The site on this DNA mismatch repair protein from Microbacterium poses a mixed chemical problem. Aromatic and aliphatic side chains from strands and loops lie alongside an acidic helix and exposed arginines, so an antibody Fv has to cover nonpolar surface while accommodating both signs of charge. All structures and binding outcomes here are computational estimates, and none has been measured.

Target: MITMDTPELPALAWARVQVVGRGRWRVTDRSGRVLGHVHRVATDRGWRYAAERFHLASRSFRRLGEFWTPDEALECLRYQR

Starting Fv: VH: QVQLQESGGGLVQPRGSLKLSCAASGFTFSLKTMNWVRQAPGKGLEWVARIYGFTDEQATYYADSVRDRFTISRDDSQSMLYLQMNNLKTEDTGIYYCVRLLNVSDGDYWGQGTTLTVSS VL: DIQLTQSPSSLAVSAGEKVTMNCKSSQNLLNSAFGKNYLAWYRQKPGQSPKLLIYWASTRASGVPDRFTGSGSGTDFTLTISSVQAEDLAVYYCKQWEQYITFGGGTKLEIK

In silico complex, binder last:
């Protein structure tokens, strides 16, 4: 009861989020397709969150940008190709 | 439907303390960054503090005017947001809003506010 | 920190008239990673909490009437109400969230 069970991987209306490493989260759409990652990045001014788009054809991630909150990185993945 | 309901405001003397609470429902609270925003009487809005969602560290950030005096915290199991306010000053007087600020079509929600008065 | 300066501080118009108010940012609010301006507009009616009107500078929030239009990019932004109604009596705030969160000082709209 204690520890966490992370509350089952968080579910958003449009995606699921899974912890895949320290400071790294995988984002999949409701059909199970990998959209990308959110990655916590240290900066001189504190933590930022990078949004990384997964490109199936190359099987690689490309950084879309950095945001001050993880919520904004998720929004970037939701609305940006 | 998202609901945010603040409580715990009141009358406090300078250098006193008070803890505000906010009950959240209608969304996955643990995933959402939460904020406190205040409004002094007859004045504009001032962001006070932020606490990140996600299970990773829940980093906190504060406006300079409240740093080292206020502590934002959350209890994700109960979907509660808190603001512990210490060493209160008369300029801390105002309405305090519990806010989810995602700034997109389905993300921005404000509570009704709770009033803090700091007066001798 | 990013400062937001709103003008005018107050204005009064008759119902049906067009109103324009401005918000100027001390720094560029166009987020290069997302391609959006991180500026929002809020309406706060007397005795109520603020309500989101516009986000990303020009996108109306759900349920907001067509008479509200946001425009501008970078550092200069405008909220326009094309035909003011009595219920638009309020204070209007701009907000940025490109770096933390900052609100403008507000523009008070009165209906003659």
């Amino acid at each position: 009861m204690i520890t966490m069970d992370t509350p089952e991987l968080p579910a958003l209306a449009w995606a699921r989020v899974q912890v895949v490493g320290r400071g790294r989260w995988r984002v999949t759409d409701r059909s199970g397709r990998v959209l990308g990652h959110v990655h916590r990045v240290a900066t001189d001014r504190g933590w930022r969150y990078a949004a990384e788009r997964f490109h199936l054809a190359s099987r690689s991630f490309r950084r879309l940008g950095e945001f001050w909150t993880p919520d904004e990185a998720l929004e970037c993945l939701r609305y940006q190709r | 439907q998202v609901q945010l309901q603040e409580s715990g405001g009141g009358l406090v003397q300078p250098r006193g303390s008070l803890k505000l609470s906010c009950a959240a429902s209608g969304f996955t609270f643990s995933l959402k960054t939460m904020n406190w925003v205040r409004q002094a009487p007859g004045k504009g809005l001032e962001w006070v503090a932020r606490i990140y969602g996600f299970t990773d560290e829940q980093a906190t950030y504060y406006a300079d005017s409240v740093r080292d005096r206020f502590t934002i915290s959350r209890d994700d199991s109960q979907s509660m947001l808190y603001l512990q306010m210490n060493n209160l000053k008369t300029e801390d007087t105002g309405i305090y809003y519990c806010v989810r600020l995602l700034n997109v079509s389905d993300g921005d929600y404000w509570g009704q506010g709770t009033t803090l008065t700091v007066s001798s | 920190d990013i400062q937001l300066t709103q003008s005018p501080s107050s204005l009064a118009v008759s119902a049906g008239e067009k109103v324009t108010m401005n918000c100027k940012s001390s720094q560029n609010l166009l987020n290069s990673a997302f391609g959006k301006n991180y500026l929002a507009w809020y309406r706060q009616k007397p005795g109520q909490s603020p309500k989101l009107l516009i986000y990303w500078a020009s996108t109306r929030a759900s349920g907001v009437p067509d008479r509200f239009t946001g425009s501008g990019s970078g550092t200069d932004f405008t909220l326009t109400i094309s035909s003011v109604q009595a219920e638009d009596l309020a204070v209007y705030y701009c907000k940025q969230w490109e770096q933390y969160i900052t609100f403008g000082g507000g523009t008070k709209l009165e209906i003659k």

Numbering runs sequentially along each chain. Binder residues are labelled heavy-chain or light-chain, and all others belong to the target. Each variant is built on, and compared with, the baseline, meaning the best design so far.

The model suggests that heavy-chain Y52D raises affinity. The CDR-H2 tyrosine lies against Y49, T69 and P70 and hydrogen-bonds to the W68 backbone. Aspartate keeps the P70 contact and hydrogen-bonds to Y49, while heavy-chain R50 takes over the W68 bond. The shorter side chain may let its neighbours settle closer. This variant becomes the baseline.

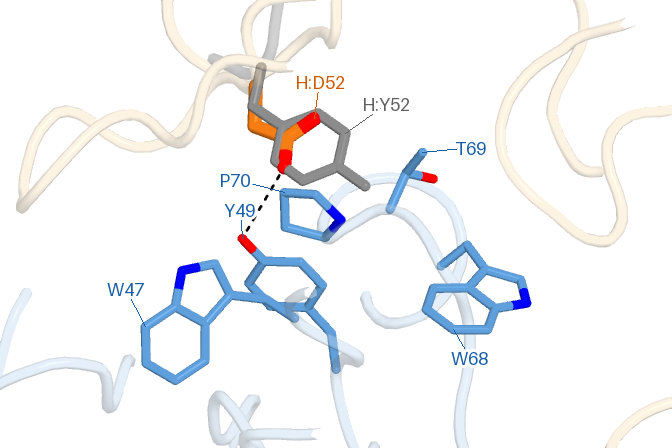
Heavy-chain Y52D near Y49, W68, T69 and P70, with the old side chain gray, the new one orange and target residues blue. Only one of the repeated predictions is pictured each time, with dashes for its possible hydrogen bonds; only those that persist from model to model count as bonds in the text.

Heavy-chain V104L is likely neutral for binding. Either side chain at this CDR-H3 position rests on E75, and the extra carbon finds no new partner. Valine stays.

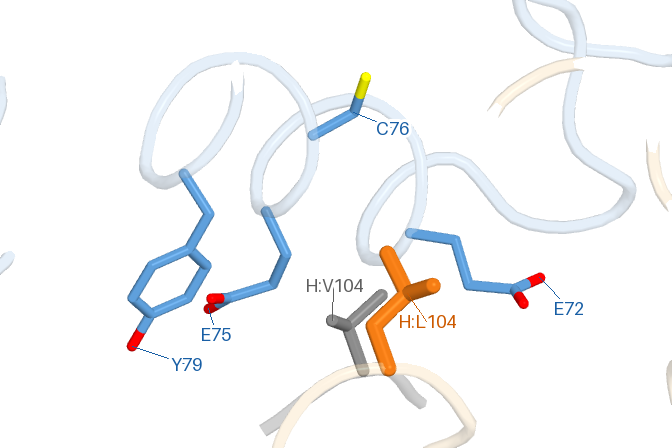
Heavy-chain V104L beside E72, E75, C76 and Y79.

For heavy-chain E57P, the predicted call is no difference. Proline gives up a CDR-H2 salt bridge to R40 and only grazes the arginine. That ion pair may be worth little, as is common where water competes. The baseline is unchanged.

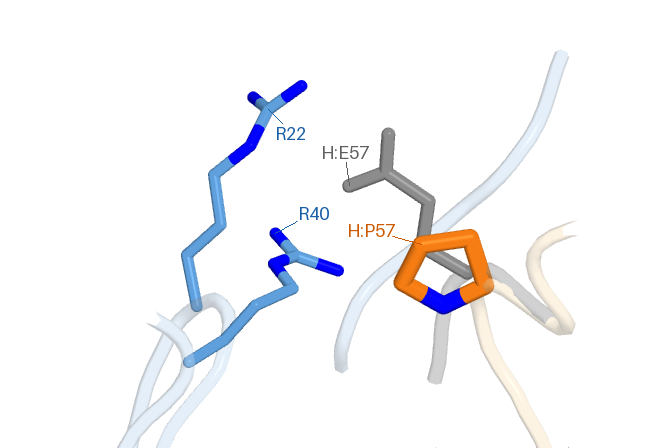
Heavy-chain E57P near R22 and R40.

Heavy-chain L31F is predicted to leave affinity higher than before. In the baseline, this CDR-H1 leucine reaches only L12, whereas phenylalanine spans L9, P10, L12, V17 and L74. The larger ring presumably buries a hydrophobic patch that leucine leaves partly open. It is carried forward.

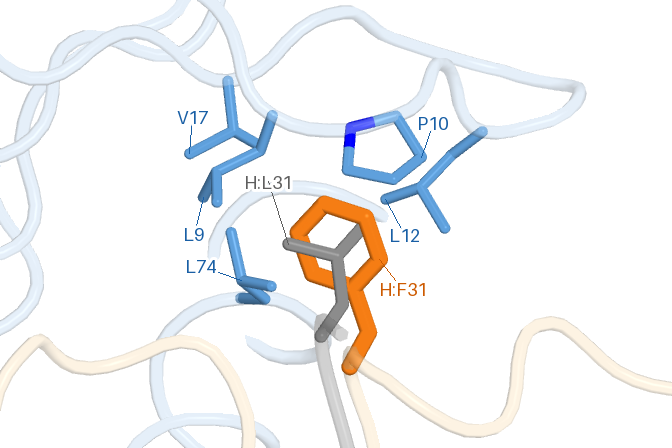
Heavy-chain L31F among L9, P10, L12, V17 and L74.

Heavy-chain R50N is likely detrimental to binding. Arginine reaches from CDR-H2 to the W68 backbone and lies against T69, but asparagine makes no lasting contact. Hydrogen bonds from heavy-chain E57 and Y61 to W47, and from light-chain E98 to W68, also disappear, suggesting that the arginine steadies a wider network. It stays.

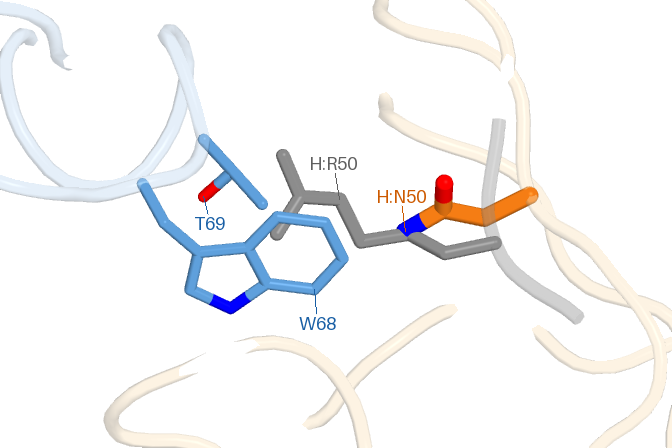
Heavy-chain R50N beside W68 and T69.

With light-chain F34N, the prediction is weaker binding. The CDR-L1 phenylalanine covers F67, C76 and Q80, while asparagine retains only F67. A small polar amide is probably a poor cover for this largely nonpolar surface, and it is dropped.

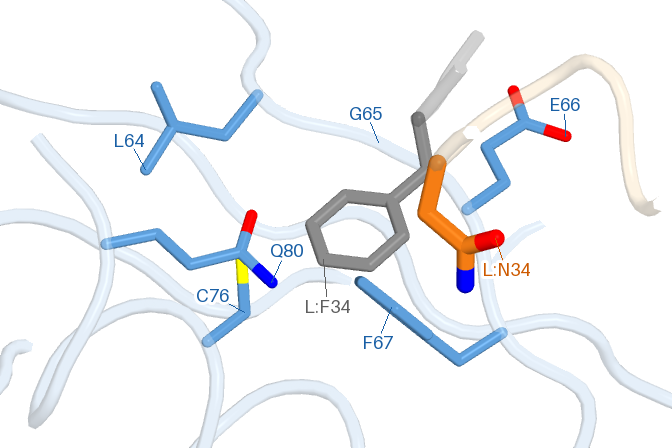
Light-chain F34N near F67, C76 and Q80.

The model suggests that light-chain N31R lowers affinity. This CDR-L1 asparagine only brushes R48 and E66, and arginine finds no stable partner. Light-chain Q99 loses its hold on R45 and W68, so the cost may be indirect, although repulsion from R48 is also possible. Asparagine is kept.

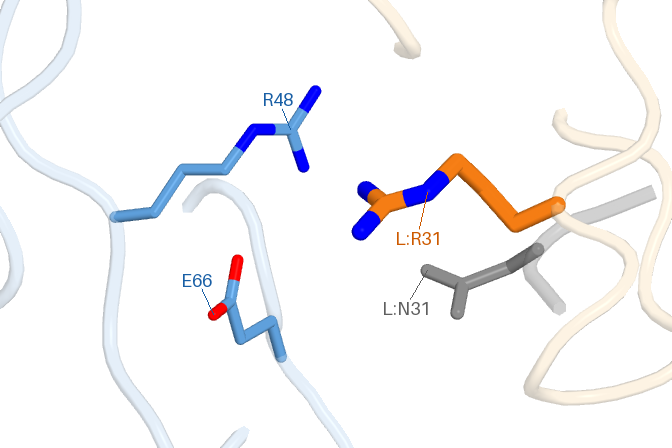
Light-chain N31R near R48 and E66.

Heavy-chain F54Y is likely to be severely detrimental to binding. The CDR-H2 phenylalanine sits in a pocket formed by L9, V17, W25, P70 and L74. With tyrosine there is no reliable model of the complex, so new contacts cannot be read. Plausibly the pocket has neither room nor a partner for the hydroxyl. Phenylalanine remains.

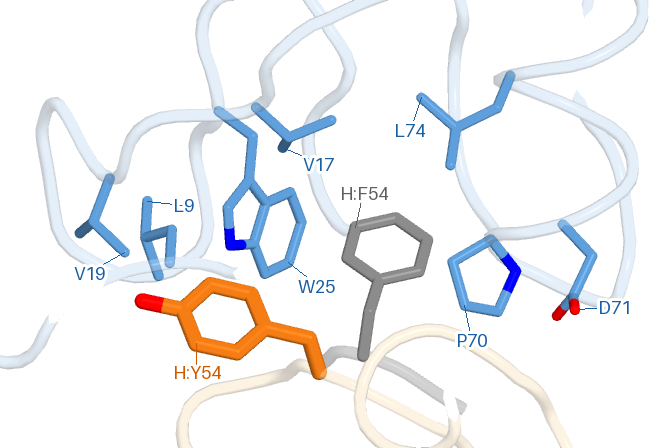
Heavy-chain F54Y with L9, V17, W25, P70 and L74.

For light-chain F34L, the computed call is no difference. Leucine, like asparagine earlier, keeps F67 and loses C76 and Q80. Since only asparagine is penalized, nonpolar character seems to matter more here than the ring's reach. The baseline stands.

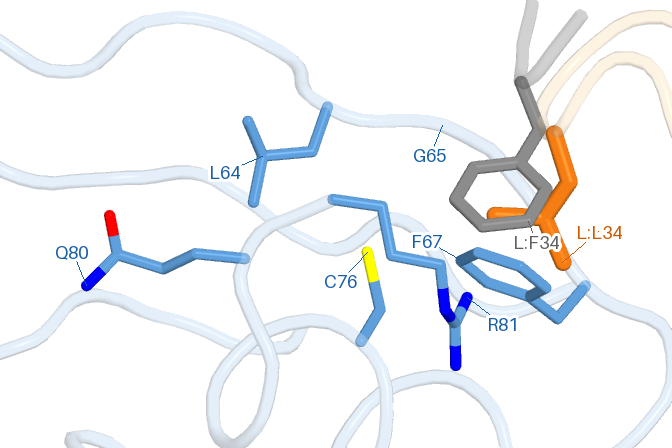
Light-chain F34L near F67, C76 and Q80.

Heavy-chain F31M leaves modelled affinity about where it was. Methionine misses L74 but still covers L9, P10, L12 and V17, so a long, flexible hydrophobe can apparently stand in for the ring. Phenylalanine is retained.

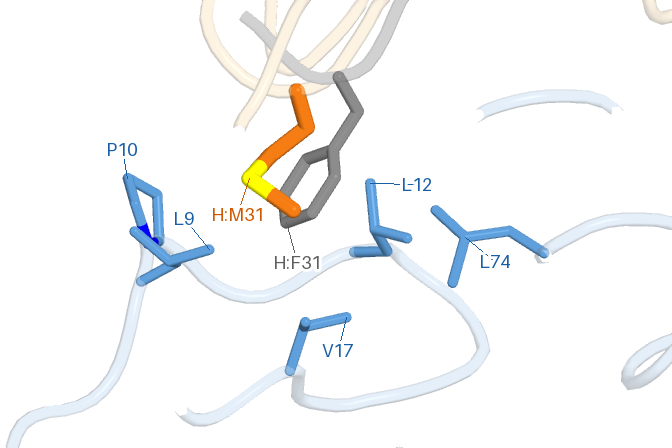
Heavy-chain F31M among L9, P10, L12, V17 and L74.

Heavy-chain L102P is likely beneficial for binding. Leucine barely reaches D71 and E75, and proline has no steady contact of its own. However, heavy-chain N103 now lies against E75, the heavy-chain V104 backbone hydrogen-bonds to it, and the light-chain A33 backbone bonds to Q80. Although a few other contacts are lost, proline may hold CDR-H3 in a shape that suits the helix. It joins the baseline.

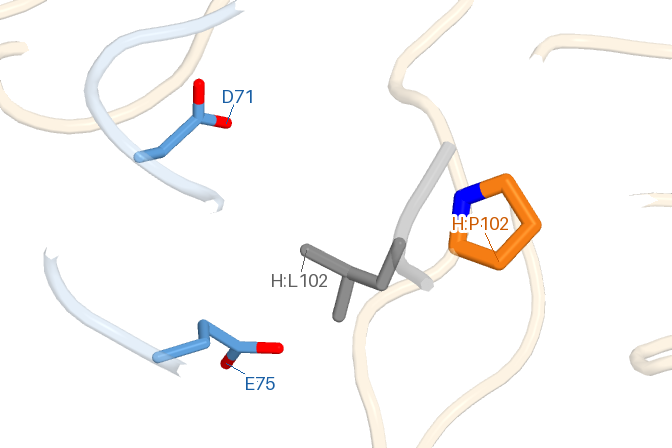
Heavy-chain L102P near D71 and E75.

For heavy-chain D56P/E57P, the prediction is tighter binding. Both salt bridges to R40 go; instead, heavy-chain P56 meets P7 and the heavy-chain P57 backbone hydrogen-bonds to R40. Next door, heavy-chain T55 gains contact with V19 and a hydrogen bond to W25, consistent with a stiffer, better-seated CDR-H2. E57P alone was neutral on an earlier baseline and D56P is untested alone, so the credit belongs to the pair. Both are carried forward.

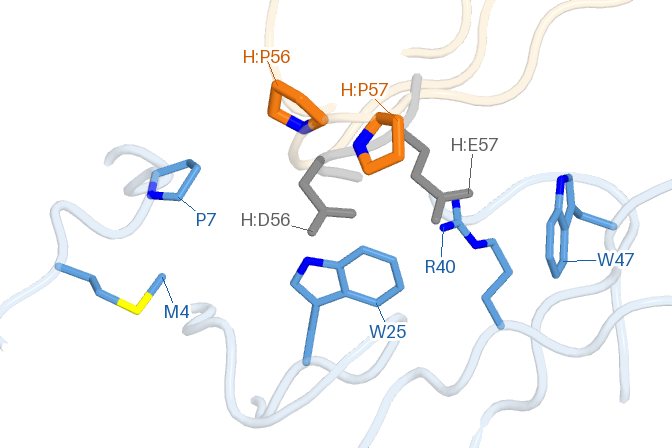
Heavy-chain D56P/E57P near P7, W25, R40 and W47.

The model suggests that heavy-chain G53S/V104L leaves affinity essentially unchanged. Serine adds a hydrogen bond to D71, which glycine hardly touches, and leucine repeats valine's contacts with E75 and Y79. Heavy-chain F54 and T55 trade some partners, perhaps offsetting the new bond. Neither substitution is kept.

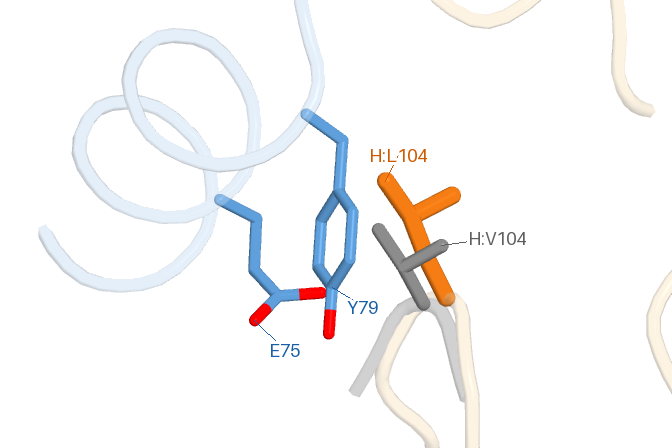
Heavy-chain V104L beside E75 and Y79.

Heavy-chain N103S is likely neutral for binding. Serine largely gives up asparagine's contact with E75, which suggests that this CDR-H3 side chain contributes little. Asparagine stays.

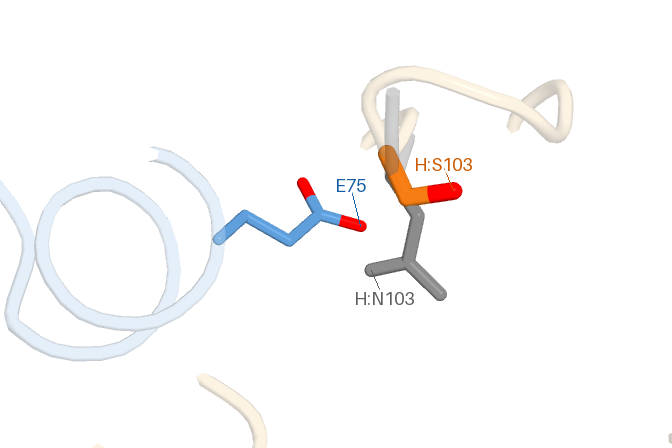
Heavy-chain N103S beside E75.

For heavy-chain G53N/F54V, the predicted call is far worse. Glycine sits at the edge of P70 and D71, and phenylalanine contacts L9, W25, V38, P70 and L74; the variant yields no trustworthy pose. Valine may underfill the pocket, or asparagine may crowd the loop, but the effects cannot be separated. Both are discarded.

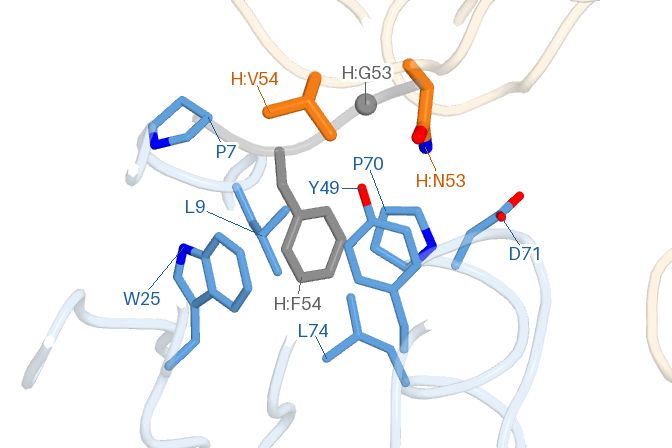
Heavy-chain G53N/F54V with L9, W25, P70, D71 and L74.

Heavy-chain A59V leaves modelled affinity lower than before. Both residues rest on W47 from CDR-H2. Heavy-chain F54 and T55 shift just as they do in the neutral G53S/V104L variant, so the contacts do not explain the loss. Alanine remains.

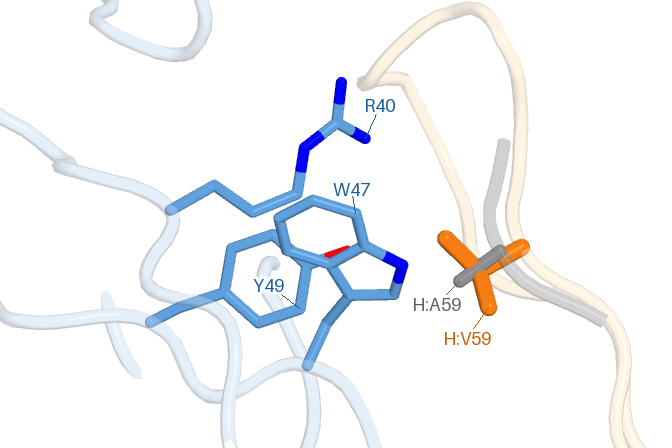
Heavy-chain A59V near R40, W47 and Y49.

The best design overall carries heavy-chain L31F/Y52D/D56P/E57P/L102P with the original light chain. It has a confidently modelled interface and is predicted to bind far better than the starting Fv.

Final Fv: VH: QVQLQESGGGLVQPRGSLKLSCAASGFTFSFKTMNWVRQAPGKGLEWVARIDGFTPPQATYYADSVRDRFTISRDDSQSMLYLQMNNLKTEDTGIYYCVRLPNVSDGDYWGQGTTLTVSS VL: DIQLTQSPSSLAVSAGEKVTMNCKSSQNLLNSAFGKNYLAWYRQKPGQSPKLLIYWASTRASGVPDRFTGSGSGTDFTLTISSVQAEDLAVYYCKQWEQYITFGGGTKLEIK

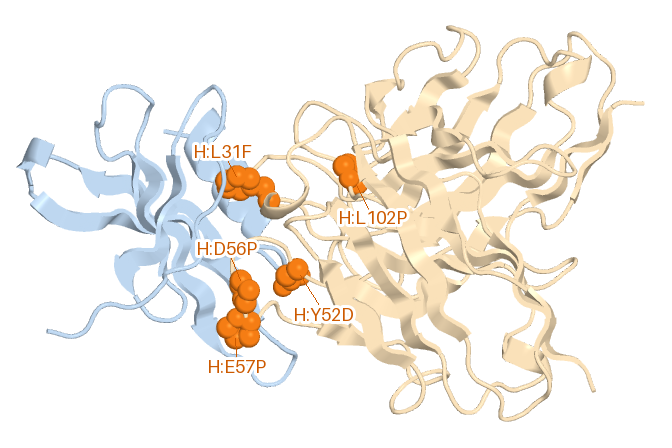
The final complex, with the target pale blue, the binder pale orange and side chains that differ from the start as orange spheres.

The predictions favor hydrophobic coverage in three places: phenylalanine at heavy-chain 54 against W25, P70 and L74; phenylalanine or methionine at heavy-chain 31 over L9, P10, L12 and V17; and phenylalanine or leucine at light-chain 34 on F67.

Around these, they favor arginine at heavy-chain 50 for the W68 backbone and aspartate at heavy-chain 52 for Y49. Heavy-chain T33 bonds to D71, heavy-chain Y61 to W47, and light-chain Y38 and Q99 to E72 and R45 respectively, though none of these is varied. Prolines at heavy-chain 102 and at 56 and 57 together are preferred, probably for loop shape, even at the cost of salt bridges to R40.

They disfavor tyrosine at heavy-chain 54, the heavy-chain G53N/F54V pair, asparagine at heavy-chain 50 or light-chain 34, arginine at light-chain 31 and valine at heavy-chain 59.